User: The target is the putative isochorismatase family protein YaaI from Bacillaceae.

Target sequence: MNSSCDKKNPKPALLMVDLINSFSFKHGCVLAEKTEKMIPNINLLRDLFIKREFPIIYVNDHYKLNNPSADKVLKHCTNPLSYNIIQEIKPKRHELCIFKPNYSGFYQTELDHELKKHEVTHLIILGVAGNRCVLFTANDAFMRDYNLIIPYDAISSITDYDENVAVYMMKDILNAKLILSQEIEAVINELFQN

Starting nanobody, numbered sequentially along the chain: QWQLVESGGGLVQAGGSLRLSCTASGFTFREFFTGWYRQTAGNEREWVAFIRRDGSTVYADSVKGRFTISRDNAKNTVYLQMNSLKPEDTAVYYCAAISYDGEEESWGQGTPVTVSS

Here is the predicted structure of the unmutated complex.
Amino acid sequence: MNSSCDKKNPKPALLMVDLINSFSFKHGCVLAEKTEKMIPNINLLRDLFIKREFPIIYVNDHYKLNNPSADKVLKHCTNPLSYNIIQEIKPKRHELCIFKPNYSGFYQTELDHELKKHEVTHLIILGVAGNRCVLFTANDAFMRDYNLIIPYDAISSITDYDENVAVYMMKDILNAKLILSQEIEAVINELFQN
Amino acid sequence: QWQLVESGGGLVQAGGSLRLSCTASGFTFREFFTGWYRQTAGNEREWVAFIRRDGSTVYADSVKGRFTISRDNAKNTVYLQMNSLKPEDTAVYYCAAISYDGEEESWGQGTPVTVSS
Repeated sequence: MNSSCDKKNPKPALLMVDLINSFSFKHGCVLAEKTEKMIPNINLLRDLFIKREFPIIYVNDHYKLNNPSADKVLKHCTNPLSYNIIQEIKPKRHELCIFKPNYSGFYQTELDHELKKHEVTHLIILGVAGNRCVLFTANDAFMRDYNLIIPYDAISSITDYDENVAVYMMKDILNAKLILSQEIEAVINELFQN
Repeated sequence: QWQLVESGGGLVQAGGSLRLSCTASGFTFREFFTGWYRQTAGNEREWVAFIRRDGSTVYADSVKGRFTISRDNAKNTVYLQMNSLKPEDTAVYYCAAISYDGEEESWGQGTPVTVSS
């Protein structure tokens, strides 16, 4: 055994940001429409992570609910705008949900502790909104030395302009690898070929 | 002026059918997220069925398979076809339209539906 080697096996996790969402805000109908259209891309990534037994973590605003849980947040967010989205993406019993007070999934949460506990090195971050919670979660992950993979067909903002700016910042400033969701399996297979 | 005019409510026996209509003036339903809520005595309003600007639909679990929402763009009218009615469907039914920019929300005055046993 080479005990002087500190090389760590790459381990990815999928972060699903703010997909349990009421869309009850200005322009929320537009964001809901865009989110619903990207569900096949989200589920392509999620199904791969389930198959490979990689961690899937929902990182979701708790909407100031007392003692937040997946059931409480789902009940709070379910309405005619969100119903189809929630039916397609709601957490399974074994999937981890982390509830955040604001913006970043790392802010005042156990996210970093959970990722370190599972020795995660790479984060695939998707969800809404691209220029808000997604961007700020990616920034906090970058500052913590996680490698970022951004499936930009599984990220939405209210406008294309805001979405493109966020994706550009993640690529150029946060050194993120940009992919289409269809490319994820090839990327994951490459990561394990060290 | 944006207005929603509802019609088609009434008394019907359990197992029967009823068709509600909601006609808009001053705006185009195709540009709105449009649908129906209902309210029973002593309870909060609950959503029933909605139709999106692209024509896709969503239904509450309690009515799925029995109710059908549709839109006639030429008549600027949204319909709720209610089949296999149960006494539990007794409520005041409200038409609602929400603009996609989220700034405008319009409601009808409500049409009562009574399902007798």

Expert: None of these binders has been made or tested, so all structures and binding effects are predictions.

User: Does F50V in the binder leave binding intact?

Expert: No, it is predicted to impair binding. F50, in CDR2, rests against P80 in a target loop. Aromatic rings pair well with proline, and the shorter valine probably cannot cover it. The mutant has no reliable pose, so its contacts are unknown. The starting design remains the parent sequence.

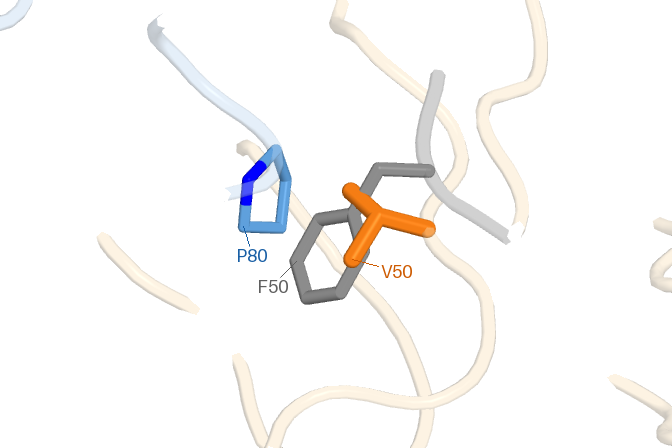
F50V near target P80, with the old side chain gray, the new one orange and the target blue. Only one of the repeated predictions is pictured each time, with dashes for its possible hydrogen bonds; the description keeps to bonds found in a majority of the models.

User: Does F33I/I98V make this a better or a worse binder?

Expert: A worse one, by prediction, so it is dropped. F33 in CDR1 lies against target P80 and L81, while I98 in CDR3 only grazes target C29. Both replacements are hydrophobic but smaller, and the mutant cannot be placed with confidence. Lost packing is plausible, though neither substitution can be singled out.

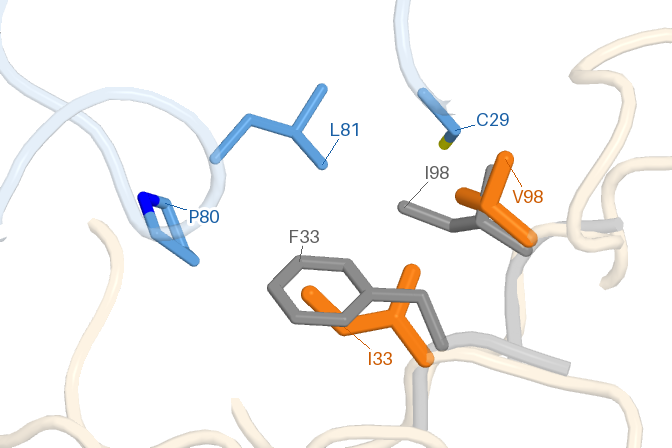
F33I/I98V with target C29, P80 and L81.

User: If the binder carried F50M/R53H, would binding get stronger?

Expert: No, it is expected to weaken greatly. In the parent sequence, these CDR2 residues do different jobs: F50 covers target P80, and R53 forms a salt bridge with E33 on a target helix. Methionine has no ring, and histidine is shorter than arginine and mostly neutral. Both interactions may suffer, but there is no dependable pose to confirm it.

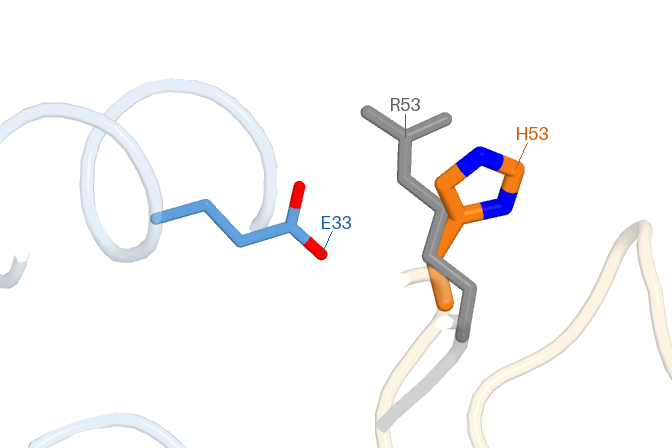
R53H with target E33.

User: Does Y59T/Y100R improve binding, or is it a liability?

Expert: It is a predicted liability. Y59 in CDR2 only brushes target Y83, whereas Y100 in CDR3 packs against target C29. A flexible, charged arginine may cover that cysteine less well than a ring does. The mutant's placement is uncertain, however, and Y59T could contribute too.

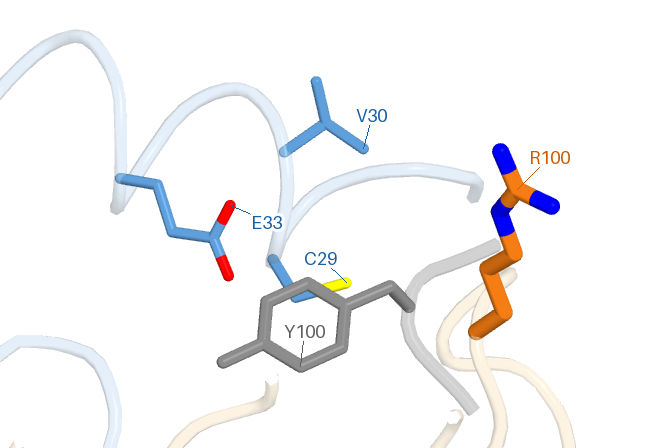
Y100R with target C29, V30 and E33.

User: Does F29V leave binding intact?

Expert: Yes, predicted binding is essentially untouched. Neither phenylalanine nor valine at this CDR1 position keeps a steady contact with the target, which probably explains why the ring is dispensable. With no gain, the parent sequence keeps F29.

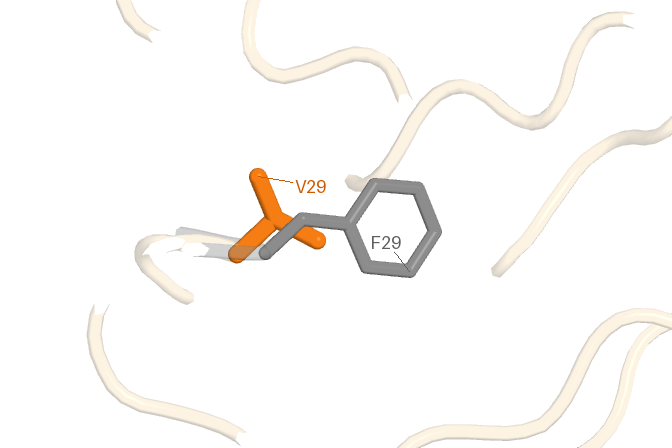
F29V, with no target residue close enough to draw.

User: Is the binder better or worse with Y59L?

Expert: Neither; computed binding stays comparable. Leucine skims target Y83 just as tyrosine does, so the ring and hydroxyl at this CDR2 position seem to add little. The substitution is not carried forward.

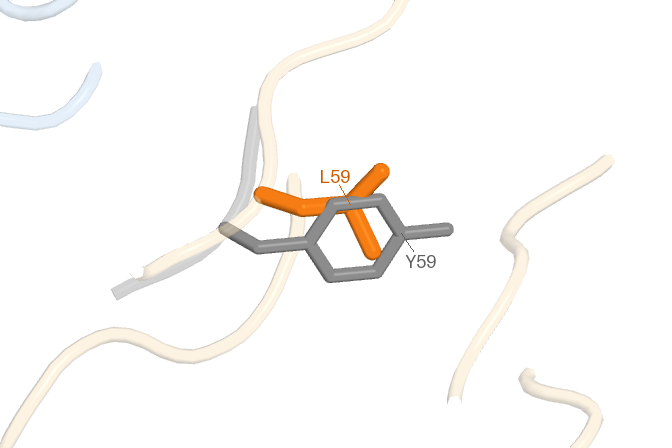
Y59L, with no target residue near enough to show.

User: Would D101H make binding stronger?

Expert: Yes, it is predicted to get stronger. D101 in CDR3 forms a backbone-to-backbone hydrogen bond with target H27, while histidine makes only glancing contact with target K26 and H27. The substitution removes a negative charge, but these lighter contacts do not explain the gain. The D101H mutant becomes the parent sequence.

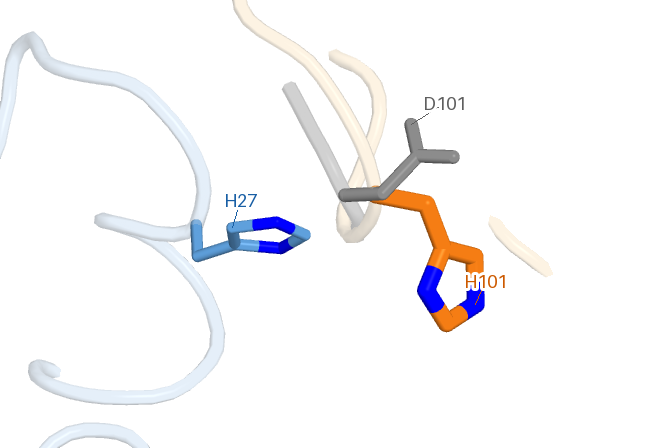
D101H with target H27.

User: Is Y100D an improvement or a liability?

Expert: A severe predicted liability, and it is not kept. The binder's tyrosine lies against target C29, and with aspartate no convincing pose emerges. A short, charged side chain probably cannot replace that packing, and it may also be repelled by nearby target E33.

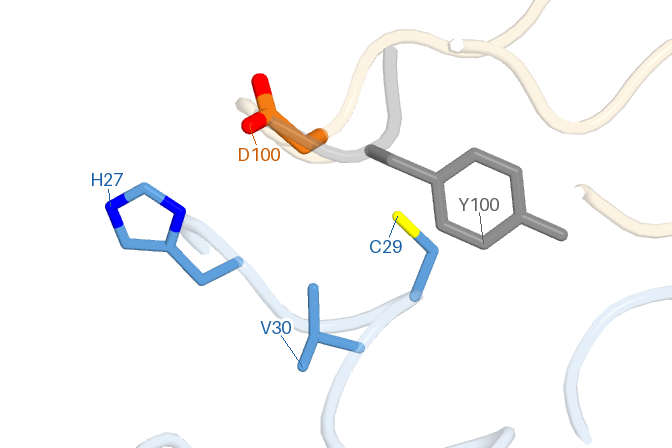
Y100D with target H27, C29 and V30.

User: Does E31N/H101D leave binding intact?

Expert: Yes, and it improves predicted binding. Position 31 in CDR1 has no steady target contact before or after. Position 101 returns to aspartate, which brushes target H27 where histidine brushed both K26 and H27.

This mutant becomes the parent sequence. It differs from the start only by E31N, so that substitution accounts for its advantage over the start. Removing a negative charge might help near a site containing target E33 and E36, but no direct contact explains it.

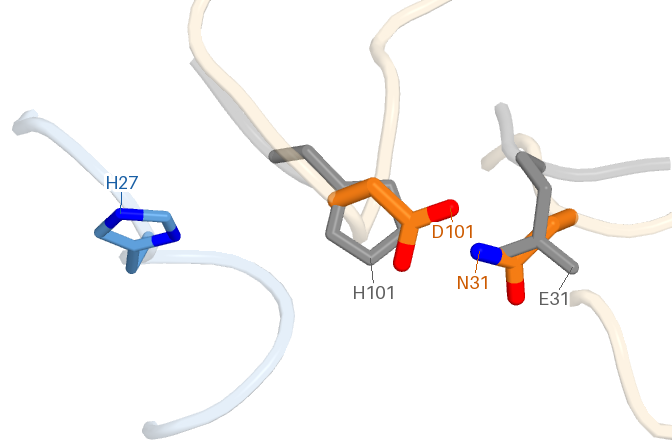
E31N/H101D with target H27.

User: Does F33M give a better or a worse binder?

Expert: A worse binder, as modelled, so F33 stays. Methionine still lies against target P80 and L81. Elsewhere, binder R52 gains a hydrogen bond to the backbone of target P80, while binder I98 loses the packing against target C29 that it has in the parent sequence. The rigid phenylalanine may fit this patch and support its neighbors better than a flexible chain does.

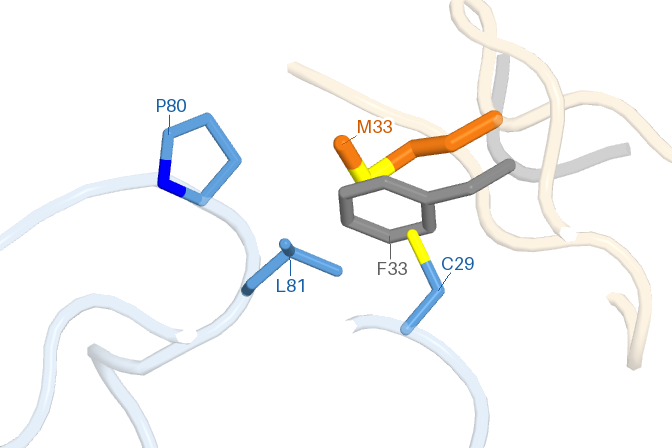
F33M with target C29, P80 and L81.

User: If the binder carried F50V/Y100L, would it bind more strongly?

Expert: No, predicted binding weakens sharply. In the parent sequence, F50 covers target P80, and Y100 now spans C29, V30 and E33 on the target helix. The mutant loses a ring at each patch and has no trustworthy pose. Hydrophobicity alone seems insufficient, although F50V is already unfavorable in the starting design and the share due to Y100L is unclear.

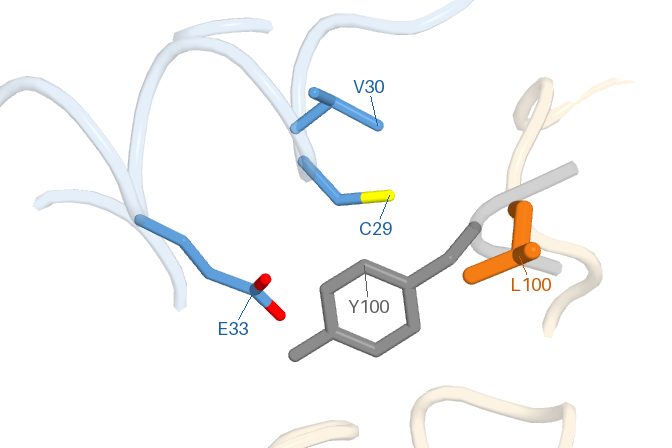
Y100L with target C29, V30 and E33.

User: Does Y59L/Y100W help binding, or is it a liability?

Expert: It is a large liability in the predictions. Binder Y59 only grazes target Y83, and Y59L alone is neutral in the starting design, so suspicion falls on Y100W. Tryptophan is aromatic but may be too bulky for tyrosine's place against target C29, V30 and E33. The mutant's pose is too uncertain to show whether it clashes.

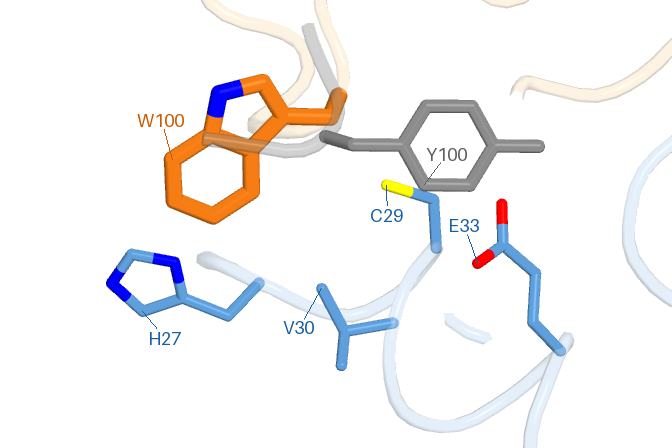
Y100W with target H27, C29, V30 and E33.

User: Does R52F/S99A leave binding intact?

Expert: No, it is predicted to impair binding severely. R52 in CDR2 forms a salt bridge with target E36, while S99 in CDR3 makes only marginal contact with target C29. Phenylalanine cannot pair with a glutamate's charge, making it the likelier cause, but the substitutions come together and yield no reliable pose.

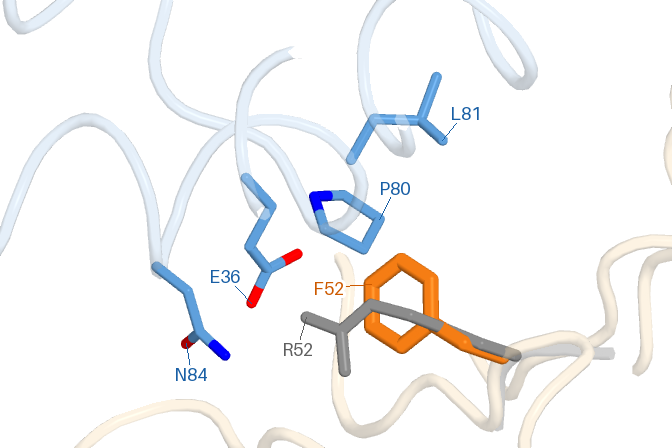
R52F laid onto the parent sequence's pose, with target E36, P80, L81 and N84.

User: With N31 and D101 in the parent sequence, does Y100D make a better or a worse binder?

Expert: A far worse one, again by prediction. The ring that covers target C29, V30 and E33 is gone, and the mutant has no well-defined placement. Seeing this in both backgrounds suggests that aspartate itself suits this partly hydrophobic, partly acidic surface poorly.

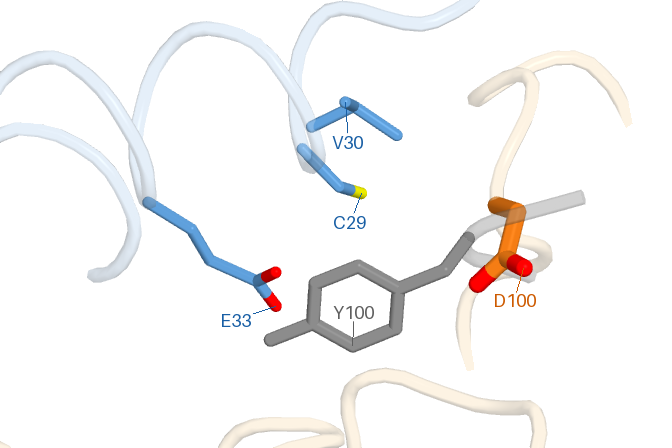
Y100D with target C29, V30 and E33.

User: Would binding get stronger with E103R?

Expert: No, it is expected to stay about the same. E103 in CDR3 lies along target K26 and forms a salt bridge with it, whereas arginine only skims target F25 and K26. Since even charge reversal is tolerated, that bridge probably contributes little, perhaps because water competes for it. The parent sequence is unchanged.

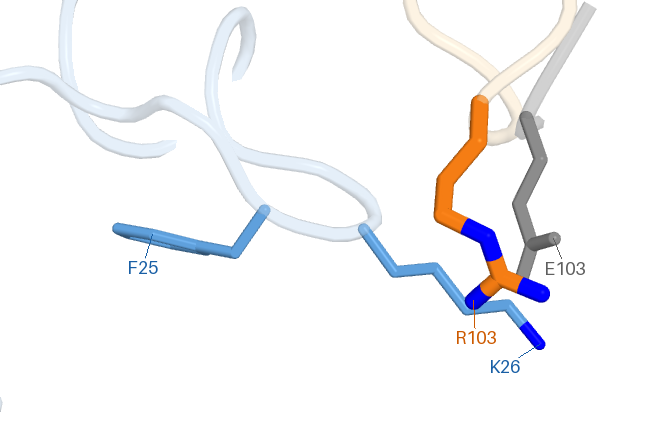
E103R with target F25 and K26.

User: Does R52K/Y100N improve binding, or is it a liability?

Expert: It is a major predicted liability. Binder K52 preserves the salt bridge with target E36, but N100 merely brushes target C29, where tyrosine covered C29, V30 and E33. Binder I98 also loses its packing against target C29. This points toward lost coverage of the helix, although a cost from the lysine cannot be excluded.

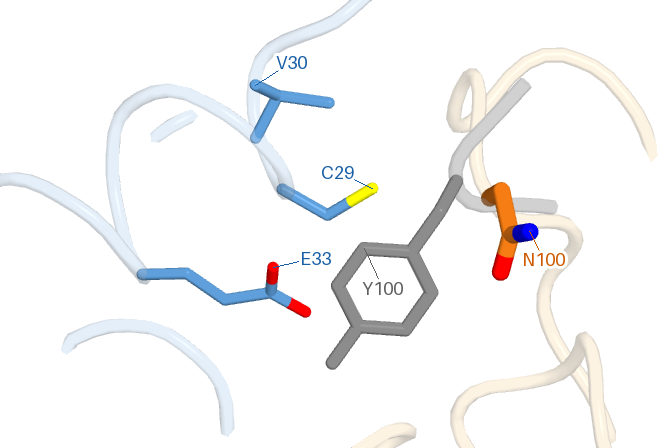
Y100N with target C29, V30 and E33.

User: Does R52Y leave binding intact?

Expert: No, computed binding is much weaker. The salt bridge with target E36 disappears, and the binder adopts a different pose, with Y52 resting on target P80 and hydrogen bonding to its backbone. These contacts apparently do not compensate, which suggests that the charge pair helps orient the binder. R52 stays.

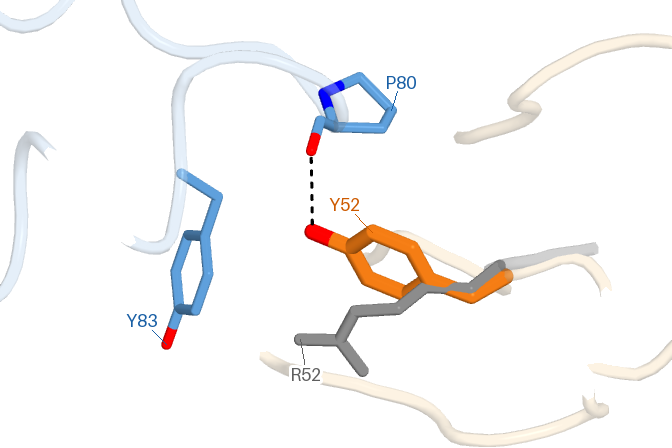
R52Y with target P80 and Y83, the old binder laid onto the new pose.

User: Does G102N/E103Y make a better or a worse binder?

Expert: A better binder, by prediction, and both CDR3 substitutions are kept. Binder G102 grazes target H27, and N102 instead grazes K26. Binder Y103 gives up glutamate's packing and salt bridge with target K26, but hydrogen bonds to target S24 and settles against S24, F25, C29 and L81. A ring with a polar hydroxyl suits this largely hydrophobic patch with a serine in it. The contacts favor E103Y as the explanation, though no mutant separates it from G102N.

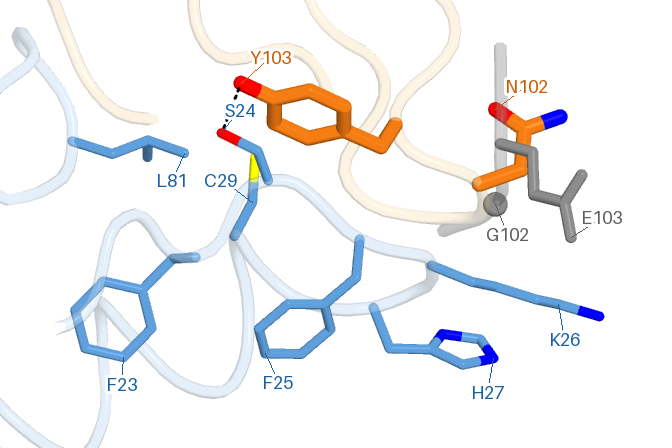
G102N/E103Y with target F23, S24, F25, K26, H27, C29 and L81.

User: Which design is best overall, and what does this target want from a binder?

Expert: The best carries E31N/G102N/E103Y. It is predicted to bind far better than the start, with moderate confidence in the modelled interface.

Final sequence: QWQLVESGGGLVQAGGSLRLSCTASGFTFRNFFTGWYRQTAGNEREWVAFIRRDGSTVYADSVKGRFTISRDNAKNTVYLQMNSLKPEDTAVYYCAAISYDNYEESWGQGTPVTVSS

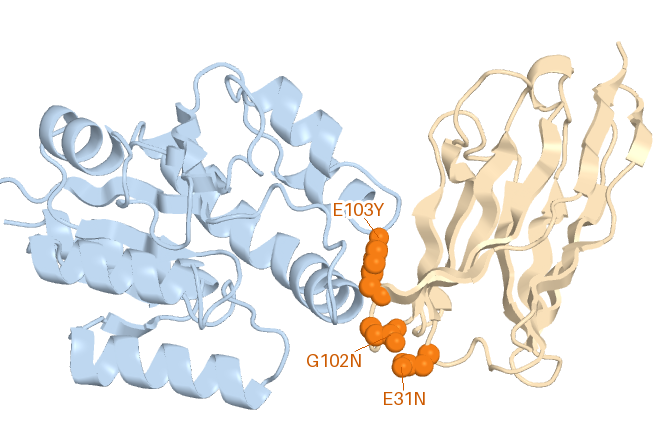
The final complex, with the target pale blue, the binder pale orange and side chains that differ from the start as orange spheres.

The predictions favor aromatic and hydrophobic cover around target P80. Binder F33 meets target P80 and L81, and F50 meets P80. The binder's framework W47 and CDR2 V58 both reach target P80 and Y83, with W47 also touching N79, while binder D61 hydrogen bonds to target Y83.

Along the target helix, they favor positive charges at binder positions 52 and 53, where arginines pair with target E36 and E33, although binder D54 remains close to the like-charged E33. In CDR3, they favor tyrosine at 100 against target C29 and V30, and tyrosine at 103, alongside N102, against target S24, F25, C29 and L81. Binder D101 adds a backbone hydrogen bond to target H27, and asparagine is preferred to glutamate at binder position 31 despite making no steady contact.

The predictions argue against replacing the binder's rings at 33 and 50 with aliphatic side chains, putting an aromatic residue at 52, or giving up tyrosine at 100, especially for aspartate.